User: The target is a DUF86 domain-containing protein from Lunatimonas: MKKFNDRESLAAVSALLVAVQRSIQYVRENSMEDFFQNEMLREAIFYQLFVISEKIGSVDRFFLDRYDYPWYQLTSFRKLMFNEKFDIRLEAVWQMIEKDFPNLEKTLLLMKSKEFPNRVS

The starting nanobody, numbered sequentially, is: EVQLLESGGGLVQPGGSLRLSCAASGRTISSFSSAWFRQAPGKERELVSEILRGLPLGYADSVKGRFTISRDNSKNTLYLQMNSLKPEDTAVYYCNAGRYPNKRIYHYWGQGTLVTVSS

Modelled complex:
């Protein structure tokens, strides 16, 4: 079996993990009111969502299919962010990071440790 | 396999309300992205609202404040509550569930339910 997809997938999983962790950190260090009022915080969080939506496509399906998470929902952020006729609910974005991203982080950590075991961490 | 069955459409006067239901069978709807789309005569199908992991992500500008998407996992059903209906909301409304097993998006569509808003 070729290892080419393993290297690219590991890089993508690592980038996903960083973006997810940064999102969690931003929510932990701020409030939902800060998110509504602070454009710089919104842009920082939306950049992480963009990175997540971009990098999920670089993880080989072989790895994604082994874990119980609705991965394709992560691809929606990019499409919705650039849909000028669709209004993303800021409250929903915040609640998703607060309530769901810890599970996403856990899943990515498990994937990284189980599927790429010789990685220095 | 997933099958989606929409219901709740009909004829209603402007200002009225309807509640659309989309019953899923075959698989749990919570394992899919779930959305409502609509297609008016002579127009392309447009996204009305999308739910991600039980959280409404947003709404089309034209329906914001009037429509509410929700999901009941115990009934395996997606809903669209439509209030303050306008003639411009006349369309066939479709339930959509998306799945991504191999970097391809598989979309499952219901048959659609017609909503007519007319005096």
């Amino acid at each position: 079996m070729k290892k080419f997809n393993d290297r690219e997938s590991l890089a993508a999983v690592s980038a996903l993990l960083v973006a997810v962790q940064r999102s969690i950190q931003y929510v932990r260090e701020n409030s939902m009111e800060d998110f509504f009022q602070n454009e710089m915080l919104r842009e920082a969080i939306f950049y992480q969502l963009f990175v997540i939506s971009e990098k999920i496509g670089s993880v080989d399906r072989f790895f994604l299919d082994r874990y119980d998470y609705p991965w394709y929902q992560l691809t929606s952020f990019r499409k919705l962010m650039f849909n000028e006729k669709f209004d993303i609910r800021l409250e929903a974005v915040w609640q998703m990071i607060e309530k769901d991203f810890p599970n996403l982080e856990k899943t990515l950590l498990l994937m990284k440790s189980k599927e790429f075991p010789n990685r220095v961490s | 396999e997933v099958q989606l069955l929409e219901s709740g459409g009909g004829l209603v006067q402007p200002g009225g309300s309807l509640r659309l239901s989309c019953a899923a069978s075959g698989r749990t709807i919570s394992s899919f992205s779930s959305a409502w789309f609509r297609q008016a005569p002579g127009k392309e199908r447009e996204l009305v609202s999308e739910i991600l992991r039980g959280l409404p992500l947003g709404y089309a500008d034209s329906v914001k404040g009037r429509f509410t998407i929700s999901r009941d996992n115990s009934k395996n059903t997606l809903y669209l509550q439509m209030n303050s209906l306008k003639p411009e909301d006349t369309a066939v409304y479709y339930c959509n569930a998306g799945r991504y097993p191999n970097k391809r998006i598989y979309h499952y569509w219901g048959q659609g339910t017609l909503v007519t808003v007319s005096s």

Reply: All structures and binding changes here are computed predictions, not measurements.

User: What does G58E in the nanobody's CDR2 do?

Reply: It is disfavored by the calculation, and no reliable pose emerges. G58 only grazes the target's F86, D87, I88 and R89. Its neighbors hydrogen-bond to that strand backbone to backbone, so glutamate may crowd the pairing or repel target D87. The starting design remains the template.

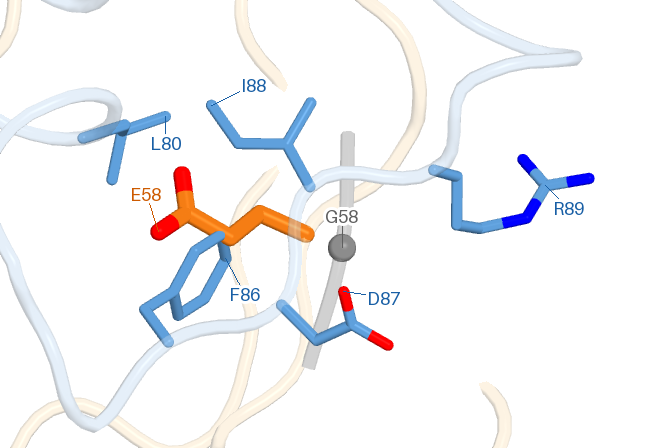
G58E on the earlier pose near target F86 to R89, with the old side chain gray, the new one orange and target residues blue. In every panel, a dashed line is a polar contact in that particular model; the discussion ignores those that don't recur across predictions.

User: And G98R, in CDR3?

Reply: This replacement is predicted to be harmful. Glycine just brushes target Y72, and with arginine the model cannot place the binder confidently, perhaps for lack of room.

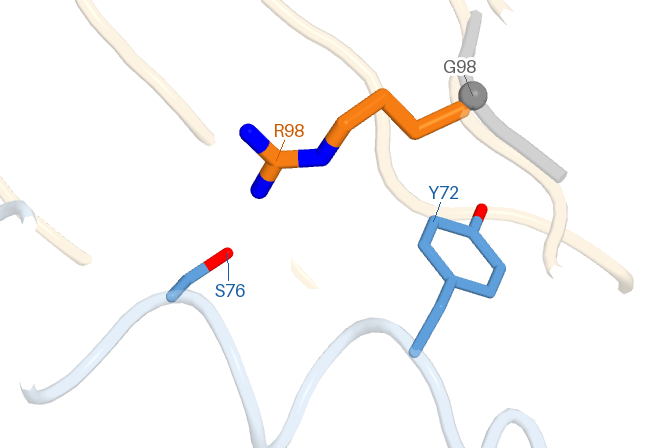
G98R on the earlier pose, with target Y72 and S76.

User: What about L52K with R53Q in CDR2?

Reply: The calculation disfavors the pair. L52 rests against target Q73, while R53 lies on target P70 and forms a salt bridge with D100. The variant has no dependable pose. Either the new charge at 52 or the missing one at 53 could be responsible.

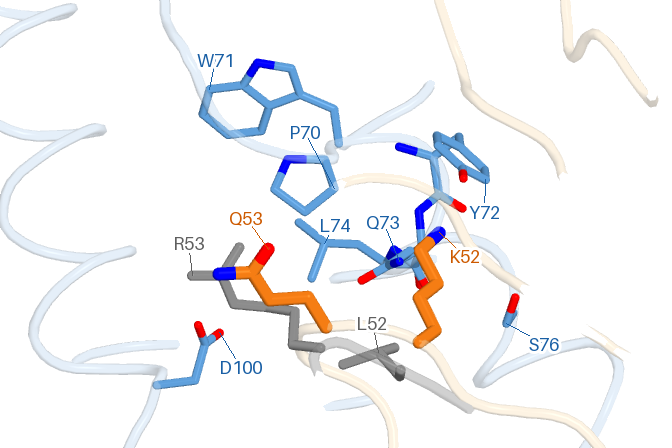
L52K and R53Q on the earlier pose, with target P70, Q73 and D100.

User: How does L52F fare?

Reply: It is strongly favored by the calculation and becomes the template. Where leucine meets only target Q73, phenylalanine also reaches P70, M96 and D100, suggesting that the flat ring fills space leucine leaves empty. Binder Y100 gains contact with target L64, while R53 loses its packing on target D100 but keeps the salt bridge.

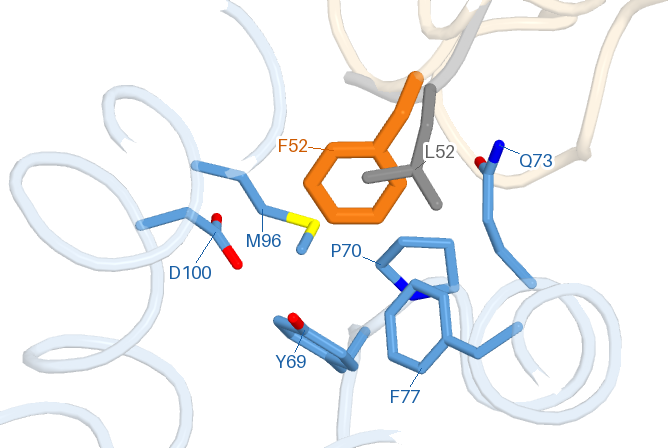
L52F among target P70, Q73, M96 and D100.

User: Next, K103G in CDR3?

Reply: It is predicted to be harmful. Lysine forms a salt bridge with target E8 and lies against G57 and S58, whereas glycine merely skims target R61. Losing the charge pair and packing probably explains the cost.

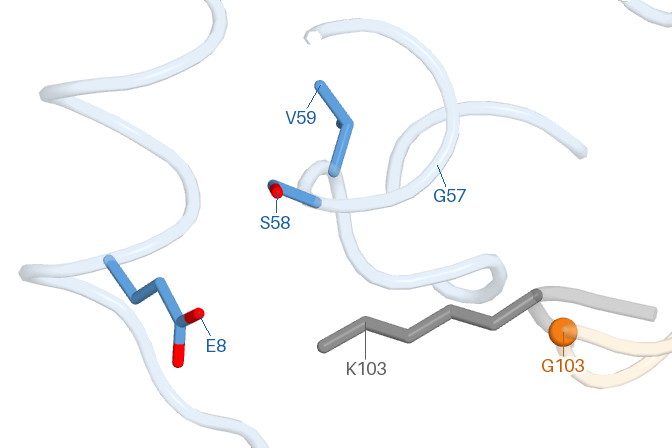
K103G near target E8, G57 and S58.

User: What happens with S33D in CDR1 plus F52W?

Reply: Together they are disfavored by the calculation. Aspartate keeps serine's contact with target Y72, adds Q73 and hydrogen-bonds to S76. Tryptophan keeps target Q73 and M96 but loses P70 and D100, and binder Y100 leaves target Y72. The larger ring may fit poorly, though neither replacement is isolated.

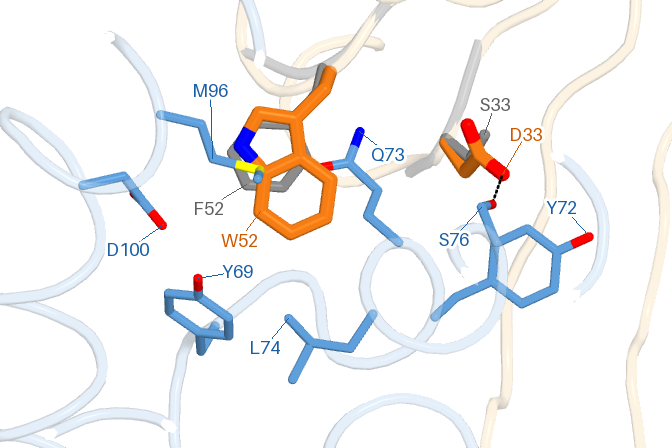
F52W and S33D with target Y72, Q73, S76, M96 and D100.

User: And F52G?

Reply: That is predicted to be very harmful, leaving no trustworthy pose. Glycine has no side chain to cover target P70, Q73, M96 and D100, which suggests the ring is an anchor.

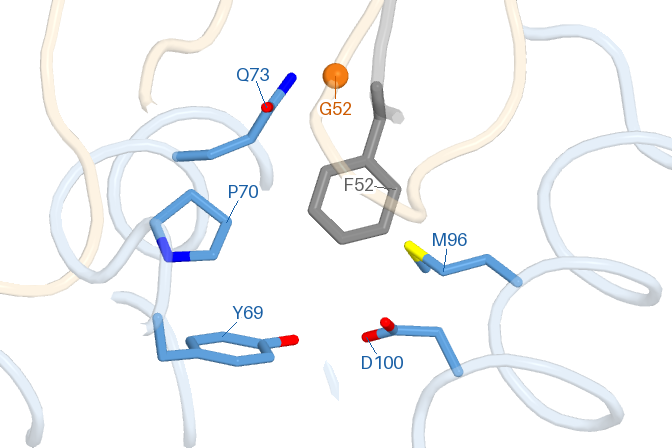
F52G on the earlier pose, with target P70, Q73, M96 and D100.

User: What does E50T do in CDR2?

Reply: The calculation disfavors it. Glutamate hydrogen-bonds to target Q73 and S76, while the shorter threonine rests on L80 instead. Binder F52, R53 and I105 pick up contacts with target L74, Q73 and T75 respectively, but these apparently do not make up for the lost bonds.

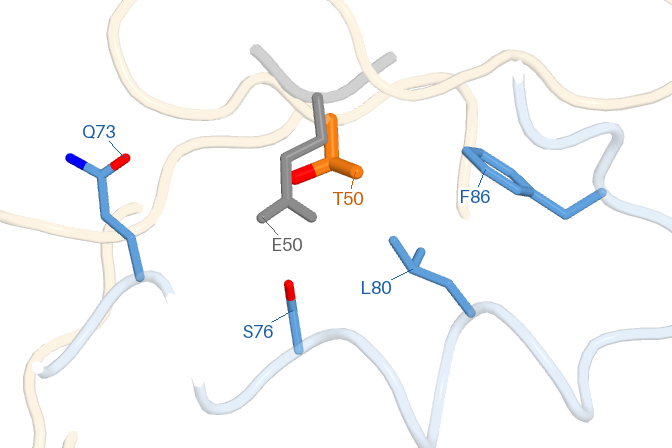
E50T near target Q73, S76 and L80.

User: How about F52I with Y100M in CDR3?

Reply: The pair is strongly disfavored by the calculation, and placement becomes uncertain. It removes both the F52 ring and a tyrosine that lies across target I56, G57, L64, Y72 and T75. Aliphatic side chains may cover these surfaces less well, but the two effects cannot be separated.

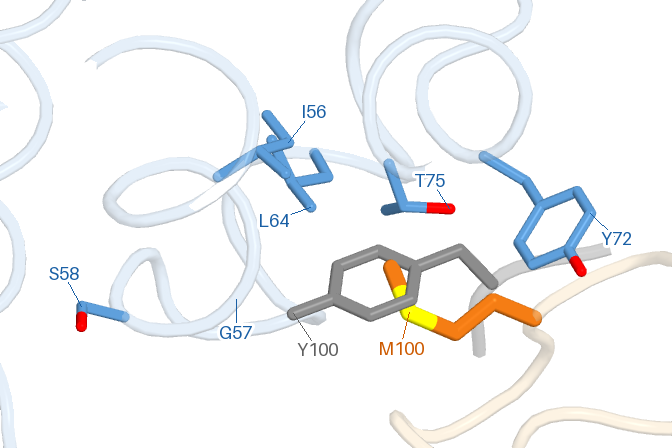
Y100M with target I56, G57, L64, Y72 and T75.

User: And S34I in CDR1 with Y100I?

Reply: This design is predicted to be harmless, about level with the template, which stays. Position 34 goes from grazing target Y72 to grazing Q73, and I100 retains only target Y72 and T75. New backbone hydrogen bonds from binder F32 and R53 to target Q73, plus a salt bridge from E50 to target K79, may compensate.

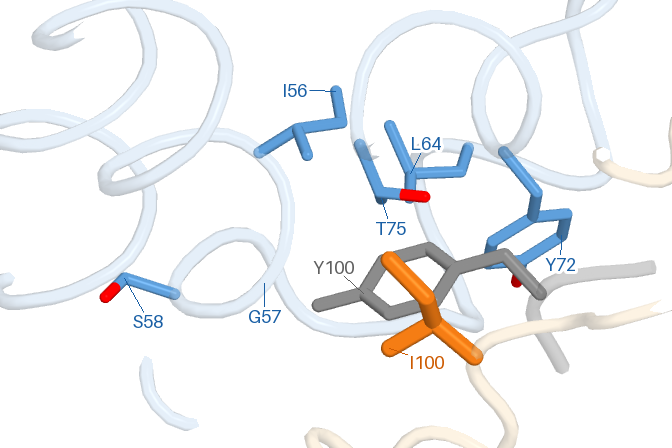
Y100I with target I56, G57, L64, Y72 and T75.

User: What about S33A?

Reply: It is predicted to be helpful and is carried into the template. Serine leans on target Y72, whereas alanine has no consistent contact, so the contacts do not explain the gain.

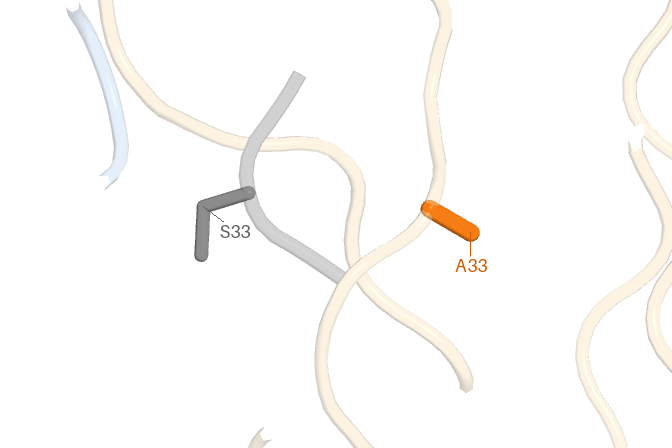
S33A with the old binder laid onto the new pose, and no target residue close enough to draw.

User: Now I51V with F52E, both in CDR2?

Reply: The calculation strongly disfavors them and finds no convincing pose. I51 bonds to target Q73 through its backbone, which valine could in principle also do. Glutamate is the likelier cause, since it replaces the ring with a negative charge beside target D100, but that remains an inference.

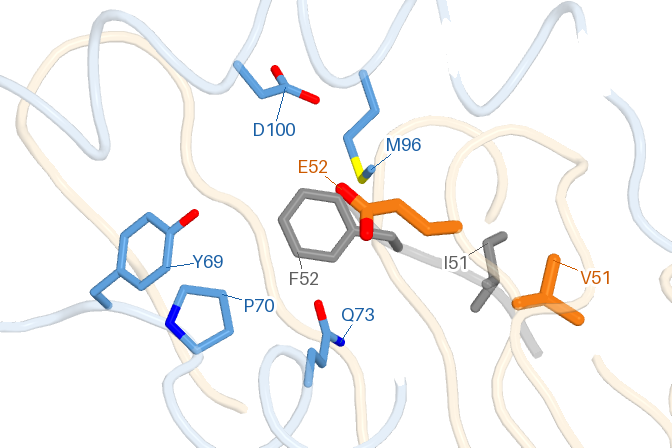
F52E and I51V near target P70, Q73, M96 and D100.

User: And R53E with Y59R in the same loop?

Reply: These are predicted to be very harmful, with no reliable complex. R53E reverses the charge that pairs with target D100. Y59 shares a backbone hydrogen bond with target D87 and lies against R89, where another arginine could be repelled. Either clash might suffice.

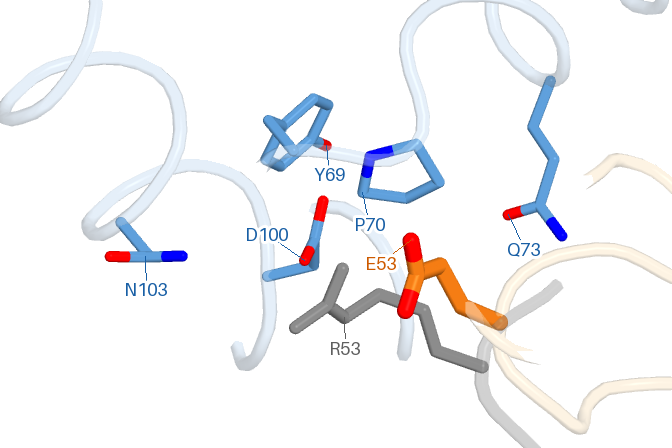
R53E near target P70, D100 and N103.

User: What does Y106R do in CDR3?

Reply: It is strongly disfavored by the calculation, and the pose becomes uncertain. Y106 has no lasting contact with the target, so contacts give no explanation. It may support the loop's shape.

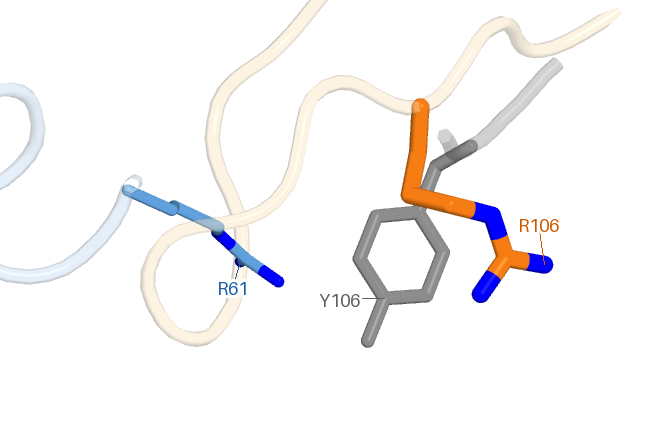
Y106R on the earlier pose, with target R61.

User: What if S34M accompanies Y106R?

Reply: That design is also predicted to be very harmful and lacks a dependable pose. S34 sits against target Q73 in this template. Because Y106R alone does similar damage, the result shows only that methionine does not rescue it.

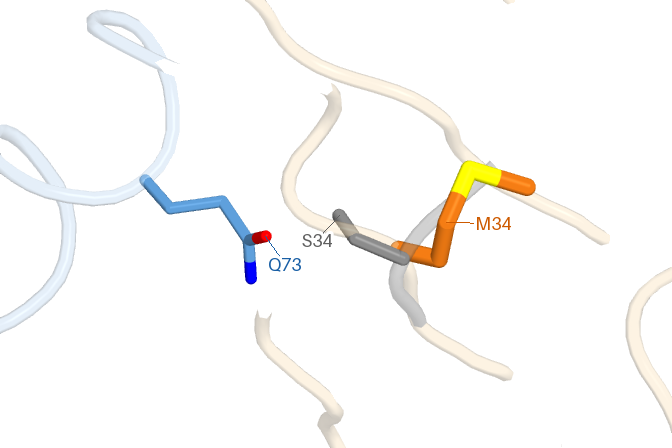
S34M on the earlier pose, with target Q73.

User: How do S31T in CDR1 and N102D in CDR3 fare?

Reply: They are favored by the calculation, and both join the template. Position 31 has no regular target contact before or after, and 102 gives up a faint touch on target G57 and V59. However, binder Y100 now packs against and hydrogen-bonds to target D65, and P101 meets target W71. CDR3 seems to settle differently, though neither replacement can be credited alone.

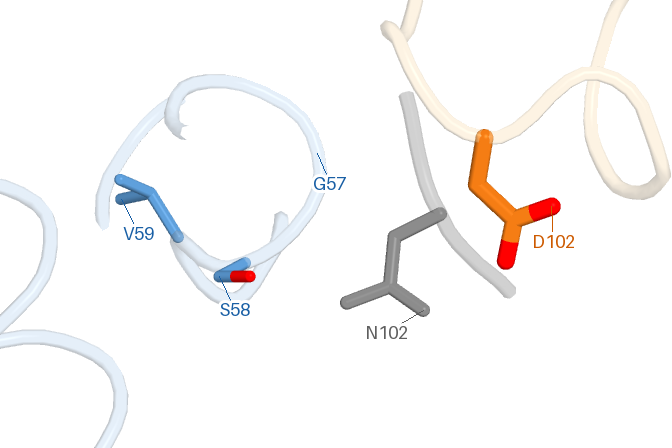
N102D near target G57, S58 and V59.

User: And L57Y in CDR2?

Reply: It is predicted to be very harmful. Tyrosine keeps leucine's contact with target L80 and backbone bond to R89, and adds F77, I88, V93 and M96. Yet binder L55 loses target Q95 and M96, and S34 loses target Q73. The bulkier ring may push its neighbors out of place.

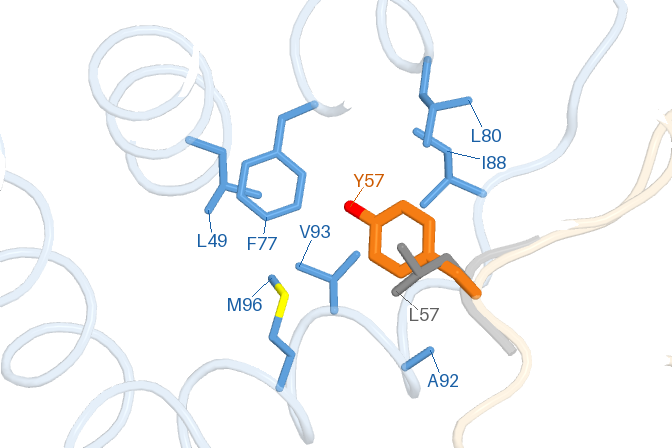
L57Y among target F77, L80, I88, V93 and M96.

User: What about G98A?

Reply: The calculation strongly disfavors it. Alanine presses on target Y72, which glycine only brushes, and binder A33 gains target Q73. Meanwhile binder S34 and I51 lose their contacts with Q73, and R99 loses its salt bridge to target D65. Together with G98R, this suggests the position needs glycine's small size or backbone flexibility.

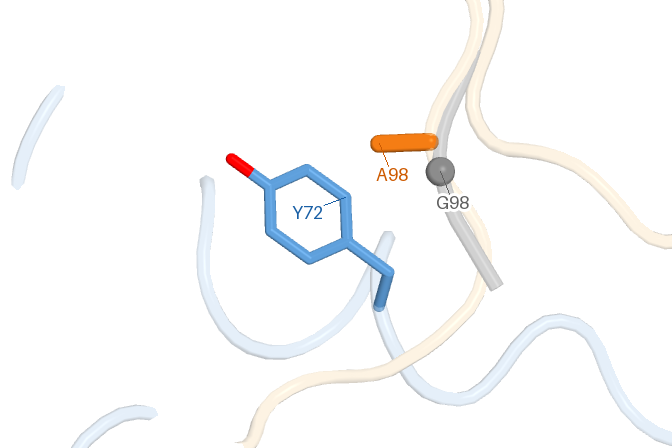
G98A beside target Y72.

User: And L55I in CDR2?

Reply: It is predicted to be harmless, with no clear gain, so the template keeps leucine. Isoleucine preserves the contacts with target Q95 and M96 and adds A92, consistent with a surface that accepts either similarly sized hydrophobic residue.

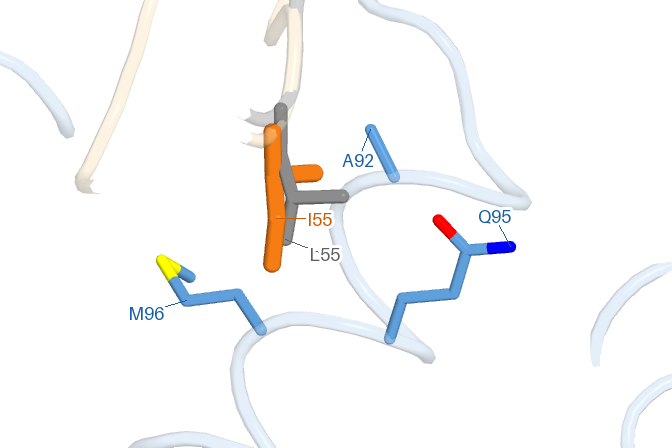
L55I with target A92, Q95 and M96.

User: Which design is best overall?

Reply: The one carrying S31T, S33A, L52F and N102D is strongly favored over the start by the calculation, and its predicted interface is confident: EVQLLESGGGLVQPGGSLRLSCAASGRTISTFASAWFRQAPGKERELVSEIFRGLPLGYADSVKGRFTISRDNSKNTLYLQMNSLKPEDTAVYYCNAGRYPDKRIYHYWGQGTLVTVSS

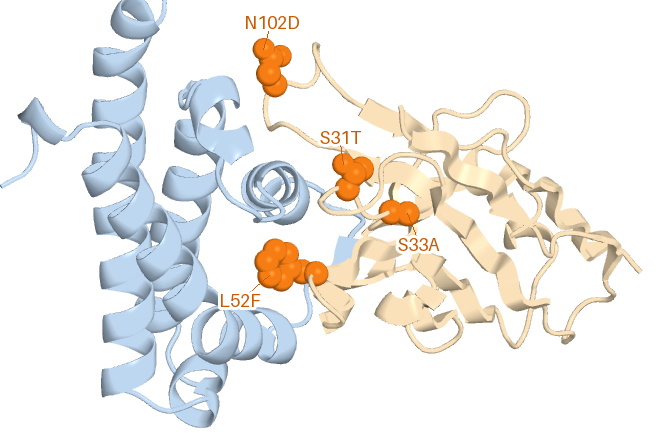
The final complex, with the target pale blue, the binder pale orange and side chains that differ from the start as orange spheres.

User: What does this target want from a binder?

Reply: The predictions favor an interface built around CDR2. Phenylalanine at 52 covers target P70, Q73, M96 and D100. Beside it, E50 hydrogen-bonds to target Q73 and S76, and a positive R53 pairs with target D100. Medium-sized aliphatic residues suit the neighboring surface, with leucine or isoleucine at 55 and leucine at 57.

The backbones of binder 57, 59 and 61 pair with target R89, D87 and K85. In the framework, L47 rests on target F86 and K64 forms a salt bridge with target D87, though neither is varied here.

In CDR3, the favored arrangement puts R99 and Y100 against target D65, P101 on target I56, L64 and W71, and H107 on target Y72. The calculation also prefers alanine at 33 and the T31/D102 pair, and favors keeping K103, Y106 and the glycines at 58 and 98.

The predictions argue against stripping the ring from 52, shortening E50, enlarging 57 to tyrosine or adding a side chain at 98. Extra contacts at one position can cost better ones nearby.